The target was a carrier domain-containing protein from Actinomycetes: MDSTAIETTVRSVLADQGKLSEDAQAIAADADLYRAGMTSHASVNVMLGLEDEFDIEFPEERLTKATFTSVRSITEAVEAIQND

The starting antibody Fv, with its heavy (H:) and light (L:) chains each numbered sequentially, was: VH: EVQLVESGGGLVQPGGSLRLSCAASGFTISGDVMNWVRQAPGKGLEWVGEIFNKWLEYTTHYAESVKGRFTISRDDSKNSLYLQMNSLKTEDTAVYYCARTGIGGRSGDRQVGSVDPWGQGTTVTVSS VL: DIVMTQTPLSLSVTPGQPASISCKSSQSVVNKLGLRLLNWVLQKPGQSPQRLIYEVSNRASGVPDRFSGSGSGTDFTLKISRVEAEDVGVYYCMQTQDPLTFGQGTKLEIK

Co-folded model of the target and the binder:
């Protein structure tokens, strides 16, 4: 899956699960999602939604705040997991 | 054997403090949400609070009845959960249980949103 | 908070007869991924709570098949097809979509 397709899907999961105060489709790729309203409970739901959409399992070392801070960091993590 | 064991309960006067511990064995708590749940004598189960894992910066949430008085912490290196109880009231008299909520997507027997295991409980009595 | 309401609060059942416990949530306990975050626990006399049913209908390891869970959205049911003496205790429904909340409990006794 190419990076643009991954990002599009990541933004869709964020729109559904992230409870953001901003539009998930318009938010800048490097904007801080927690400052945009993503809560702890929402973050877990986003992680589960990504696993479902991409048919992946996040390894423990990627379950970090850095991974889930932005659209870009999530997209990079998913891309890396798919290429394993 | 997967197990949670609470300790630190006892008799304390109103206004006093206690610190409860919950030790896990047979599994690691580091990836999960941990809960404190209490049961007053002859009453049902009441959620006290939760603490998230390191990824979510150990964020805590509390029942309104204990907010500001109780503090949950964890030490993943010791595989342990703690409850610091301050300004205790007679209404806090209960058996206190720790319990794990699974968040899924991990190795091991975790089930998303399932609460297992439960500890055996430790009794706190707040009385004059 | 999601309020969980159980009915009845007490059951007295002749051994071998069926039992049914209703649990209603104040809002959906099905998350947007379709996960059904409704659980049942049993607290036997003098014991700590133990997992009985998870995700509405899945029996925990070691739970006899006479126990079954069902329901959707906000309405859930635990059934025991043939009550046995070892089934006595207090049954709680609980949800895990938000911070844990429990029903009031249903005490099951043998008459």
């Amino acid at each position: 899956m190419d990076s643009t397709a991954i990002e599009t899907t990541v933004r869709s999961v964020l729109a559904d699960q992230g409870k953001l105060s901003e539009d998930a489709q318009a938010i800048a790729a490097d904007a801080d999602l927690y400052r945009a309203g993503m809560t702890s409970h929402a973050s877990v739901n986003v992680m589960l939604g990504l696993e479902d959409e991409f048919d992946i399992e996040f390894p423990e070392e990627r379950l970090t705040k850095a991974t889930f801070t932005s659209v870009r960091s999530i997209t990079e993590a998913v891309e890396a997991i798919q290429n394993d | 054997e997967v197990q949670l064991v609470e300790s630190g309960g006892g008799l304390v006067q109103p206004g006093g403090s206690l610190r409860l511990s919950c030790a896990a064995s047979g599994f690691t708590i580091s990836g999960d949400v941990m809960n404190w749940v209490r049961q007053a004598p002859g009453k049902g189960l009441e959620w006290v609070g939760e603490i998230f894992n390191k990824w979510l910066e150990y964020t805590t949430h509390y029942a309104e009845s204990v907010k500001g008085r109780f503090t949950i912490s964890r030490d993943d290196s010791k595989n342990s959960l703690y409850l610091q109880m301050n300004s205790l009231k007679t209404e806090d008299t209960a058996v206190y249980y720790c319990a794990r909520t699974g968040i899924g997507g991990r190795s091991g027997d975790r089930q998303v949103g399932s609460v297992d295991p439960w500890g055996q409980g430790t009794t706190v009595t707040v009385s004059s | 908070d999601i309020v969980m309401t159980q009915t009845p609060l007490s059951l007295s059942v002749t051994p071998g007869q069926p039992a049914s416990i209703s649990c209603k949530s104040s809002q959906s306990v099905v998350n947007k991924l379709g996960l059904r975050l409704l659980n049942w626990v049993l607290q036997k006399p003098g014991q700590s709570p133990q997992r009985l049913i998870y995700e509405v209908s899945n029996r925990a390891s070691g739970v006899p098949d006479r126990f079954s869970g069902s329901g959707s959205g906000t309405d859930f049911t635990l059934k025991i097809s043939r009550v046995e003496a070892e089934d006595v205790g207090v049954y709680y429904c609980m949800q895990t979509q938000d911070p844990l909340t429990f029903g009031q409990g249903t005490k099951l006794e043998i008459k």

All structures and binding effects here are model predictions, and experiments might show something different.

## Trial 1: L:L33H

With L:L33H, in CDR-L1, the modelled interface improved. Leucine had rested against target residues Q17, L48 and G49 (target residues carry no prefix). Histidine instead lay against S12, V13, D16 and E53, hydrogen bonding to S12 and E53, so its polar ring probably suited this partly acidic patch. Nearby, L:L35 gained contact with Q17 and N45, and the L:Q97 backbone bonded to N45. This design became the reference, the running best.

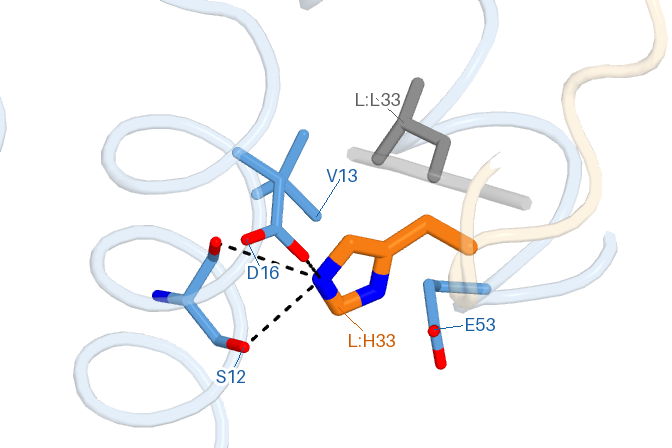
L:L33H with the old binder overlaid on the new pose, showing the old side chain in gray, the new in orange, and target S12, V13, D16 and E53 in blue. Here and below, any dashes link polar atoms that lie close in one sampled model; some don't hold up in repeat predictions, and the text doesn't count them.

## Trial 2: L:N31T

Computed binding went up with L:N31T, also in CDR-L1. Asparagine had simply leaned on Q17, whereas threonine kept that contact and added a hydrogen bond. The neighboring L:K32 backbone also gained a bond to D16, suggesting a better-seated loop. The edit joined the reference.

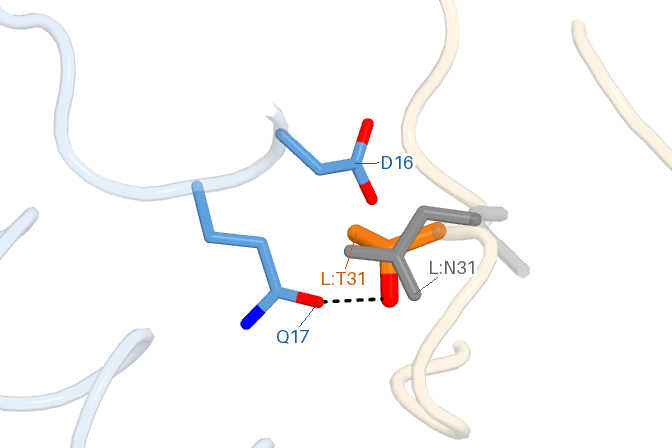
L:N31T beside target D16 and Q17.

## Trial 3: L:H33I

L:H33I made a far poorer predicted binder. Isoleucine touched V13, D16 and G49, but its hydrocarbon side chain could not replace histidine's hydrogen bonds to S12 and E53. L:T31 also switched its bond from Q17 to D16, and L:K32 lost its own. Disrupting this polar network probably explained the drop, and histidine stayed.

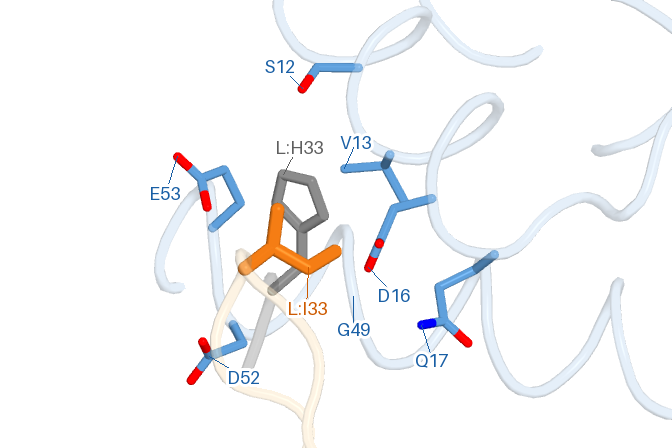
L:H33I with target S12, V13, D16, G49 and E53.

## Trial 4: L:T31V, L:H33F and L:D98S

Together, L:T31V, L:H33F and L:D98S were predicted to diminish binding. Valine and phenylalanine kept the neighbors of the residues they replaced but lost the hydrogen bonds to Q17, S12 and E53. In CDR-L3, serine gave up aspartate's salt bridge to K19. Any of these polar losses could have mattered, and none of the edits was kept.

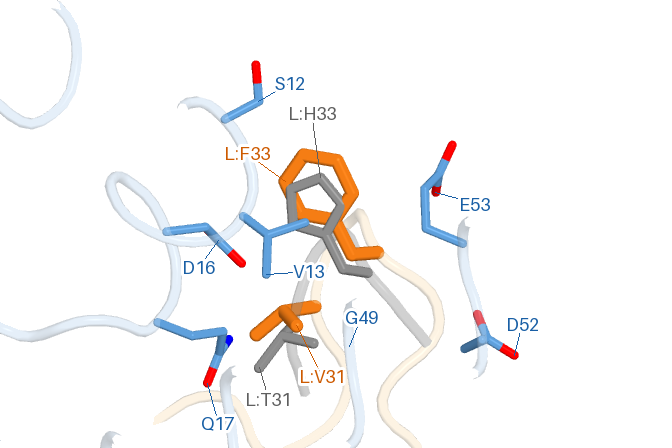
L:H33F and L:T31V near target S12, V13, D16, Q17 and E53.

## Trial 5: L:T96H

Computed binding was essentially unchanged by L:T96H in CDR-L3. Threonine and histidine alike only grazed the target's H41, so there was apparently little to gain or lose. The reference kept threonine.

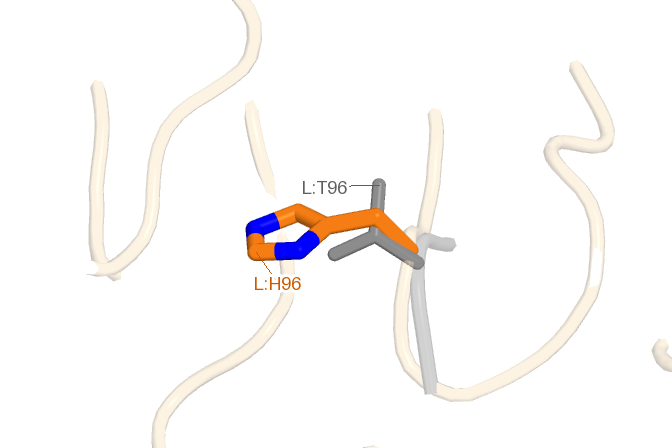
L:T96H, with no target residue close enough to draw.

## Trial 6: L:L37K

The modelled interface deteriorated with L:L37K in CDR-L1. Leucine had hardly reached N45, while lysine formed a hydrogen bond to it, so the contacts did not explain the result. One possibility is that drawing a charged group partly out of water cost more than the bond returned. Leucine was retained.

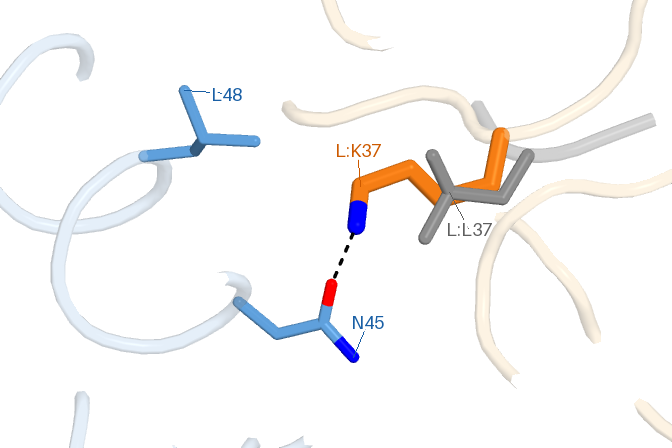
L:L37K beside target N45 and L48.

## Trial 7: H:W55Q, L:K32P and L:T96Q

Computed binding went down sharply with H:W55Q, L:K32P and L:T96Q. The CDR-H2 tryptophan had spread across S43, V44, M47, L63, T64 and F68 and hydrogen bonded to the T64 backbone. Glutamine reached only T64. Proline, which lacks a backbone NH, lost L:K32's bond to D16, while L:Q96 gained a backbone bond to H41. Uncovering the largely hydrophobic patch was a plausible cause, though the trial could not separate the edits. All were discarded.

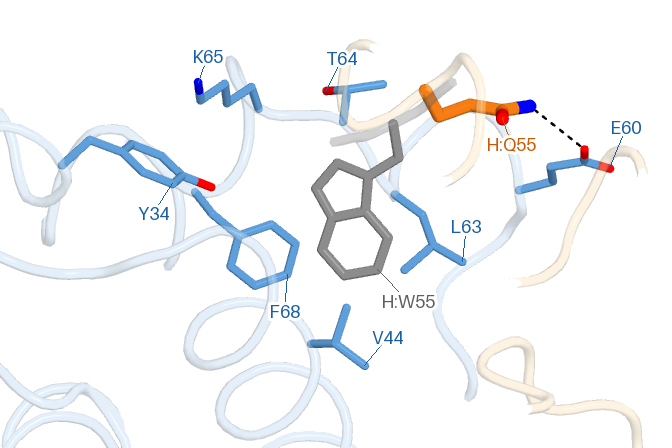
H:W55Q with target V44, L63, T64 and F68.

## Trial 8: H:L56S

H:L56S, in CDR-H2, gave a poorer predicted binder. Leucine had sat against S40, whereas the smaller serine only skimmed S40 and S43. Even opposite a polar residue, nonpolar bulk seemed useful here, and the reference kept it.

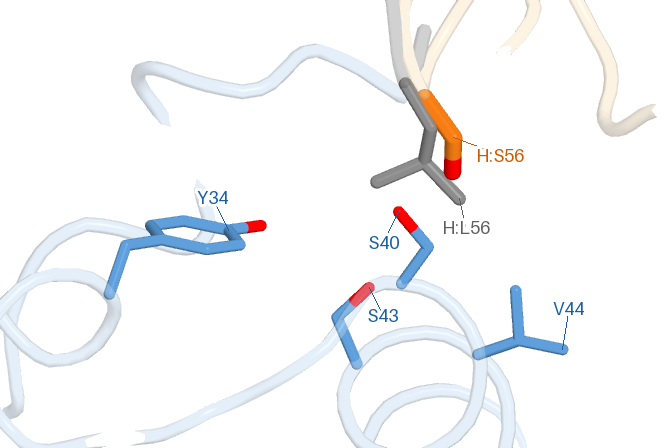
H:L56S near target Y34, S40, S43 and V44.

## Trial 9: H:F52T

The modelled interface deteriorated badly with H:F52T, another CDR-H2 edit. Phenylalanine had covered S40, H41 and V44 on a target helix, but threonine scarcely reached S40. New contacts from H:L56 to V44 and H:T59 to S40 apparently could not make up for the broad ring, and L:K32 also lost its bond to D16. Phenylalanine stayed.

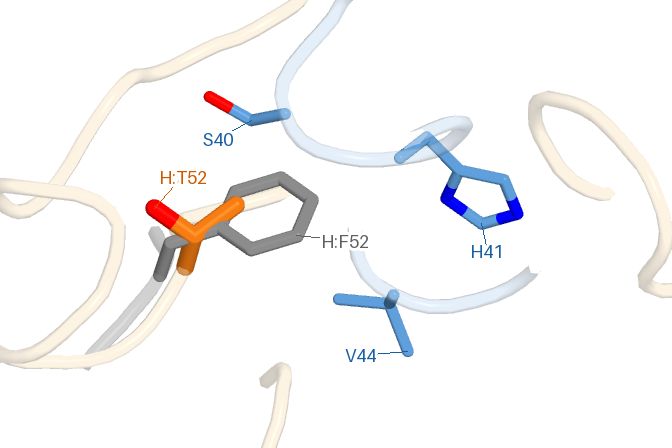
H:F52T facing target S40, H41 and V44.

## Trial 10: H:T59H, L:H33S and L:P99S

Combining H:T59H, L:H33S and L:P99S was predicted to diminish binding greatly. The new CDR-H2 histidine hydrogen bonded to S40, and the CDR-L3 serine traded proline's packing against H41 for hydrogen bonds. L:S33, however, kept only a contact with E53, losing histidine's bonds and most of its reach. That loss may have outweighed the gains, although it was not tested alone. The reference stood.

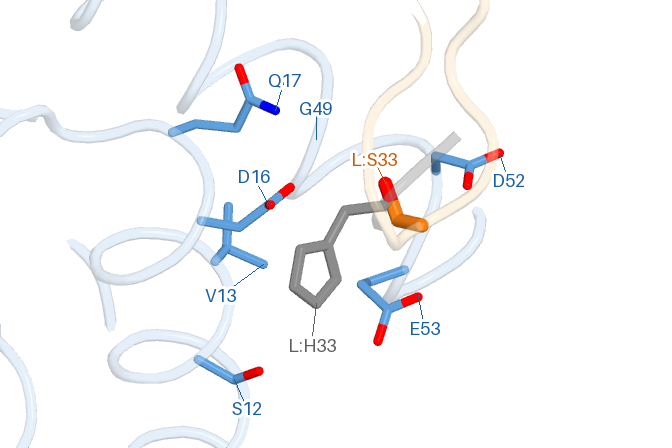
L:H33S with target S12, V13, D16 and E53.

## Trial 11: L:D98M

With L:D98M, computed binding went down. Methionine found new contacts with H41 and V44 but gave up the salt bridge to K19, on a target loop. The charge pair seemed worth more than the added packing, and aspartate remained.

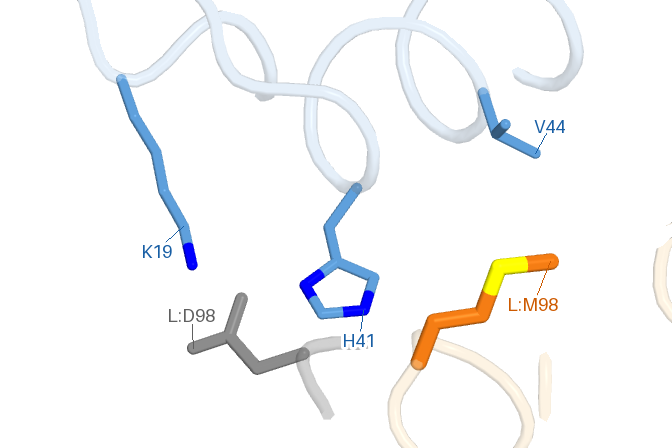
L:D98M among target K19, H41 and V44.

## Trial 12: H:R106Y

H:R106Y, in CDR-H3, produced about as good a predicted binder as the reference. Arginine had only brushed E51 and I56, while tyrosine settled against E60 and L63. The extra contact brought no clear benefit, and the edit was not carried forward.

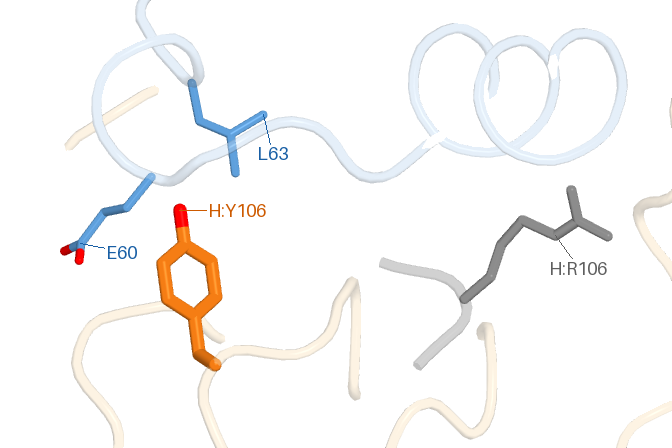
H:R106Y near target E60 and L63, with the old binder overlaid on the new pose.

## Trial 13: H:R106N, L:H33Y and L:D98Y

A much poorer predicted binder came from H:R106N, L:H33Y and L:D98Y. Asparagine, like arginine, made little contact. L:Y33 hydrogen bonded to D16 and lay against Q17, G49, D52 and E53, leaving S12 and V13 behind. L:Y98 exchanged the K19 salt bridge for contact with H41, and H:W55 lost its V44 contact and its bond to T64. These losses may have added up, and the set was dropped.

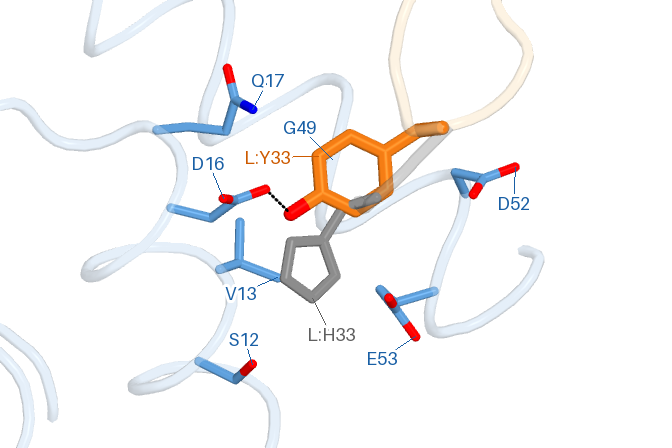
L:H33Y with target S12, D16, Q17, G49, D52 and E53.

## Trial 14: H:V33I, L:Q97L and L:P99R

H:V33I, L:Q97L and L:P99R were together predicted to boost binding. In CDR-H1, isoleucine just reached H41, where valine had made no lasting contact. In CDR-L3, leucine preserved the backbone bond to N45, and arginine touched H41 more lightly than proline had. These small shifts did not explain the gain or single out an edit. All three entered the reference.

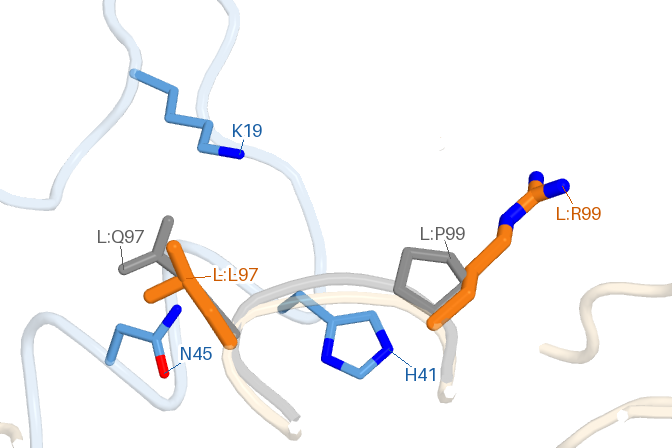
L:Q97L and L:P99R near target K19, H41 and N45.

## Trial 15: L:L35S

Computed binding went down with L:L35S in CDR-L1. Leucine had spanned Q17, N45 and L48, while serine made only glancing contact with L48 and G49. L:T31 also lost its bond to Q17, and H:F52 its contact with V44, suggesting that leucine's bulk helped seat the wider interface. The edit was rejected.

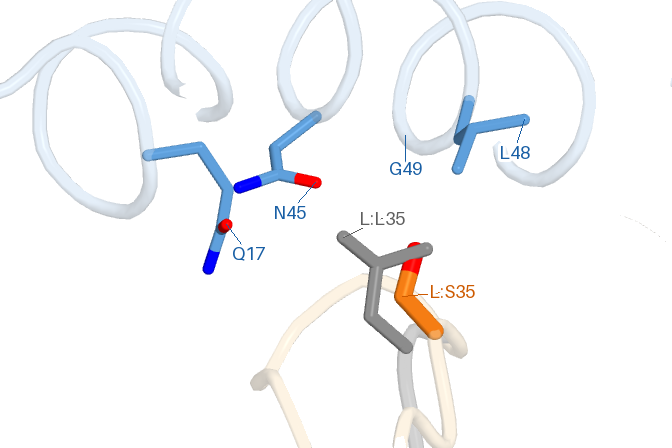
L:L35S beside target Q17, N45, L48 and G49.

## What this target wants

The best design carried L:L33H, L:N31T, H:V33I, L:Q97L and L:P99R, and was a far better predicted binder than the start: VH: EVQLVESGGGLVQPGGSLRLSCAASGFTISGDIMNWVRQAPGKGLEWVGEIFNKWLEYTTHYAESVKGRFTISRDDSKNSLYLQMNSLKTEDTAVYYCARTGIGGRSGDRQVGSVDPWGQGTTVTVSS VL: DIVMTQTPLSLSVTPGQPASISCKSSQSVVTKHGLRLLNWVLQKPGQSPQRLIYEVSNRASGVPDRFSGSGSGTDFTLKISRVEAEDVGVYYCMQTLDRLTFGQGTKLEIK

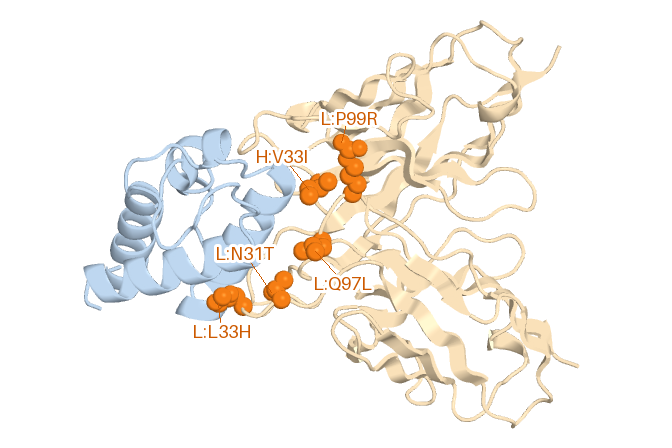
The final complex, with the target in pale blue, the binder in pale orange and side chains that differ from the start as orange spheres.

On the heavy chain, the predictions favored large hydrophobic side chains in CDR-H2: H:F52 over S40, H41 and V44, and H:L56 against S40. H:W55 over the patch around M47, L63 and F68 fit the same pattern, though it was never changed alone. H:E50 at H41, H:E57 at K65, H:I103 at V44 and H:V112 at L48 also made contacts but went untested.

On the light chain, they favored well-placed polar groups: histidine at L:33 near S12 and E53, threonine at L:31 bonding to Q17, and aspartate at L:98 opposite K19. Leucine at L:35 supplied the packing beside them.

The models argued against shrinking the hydrophobic contacts, replacing those polar partners with nonpolar ones, or putting lysine at L:37. An added contact or hydrogen bond did not by itself guarantee better predicted binding, especially when an established interaction was lost in exchange.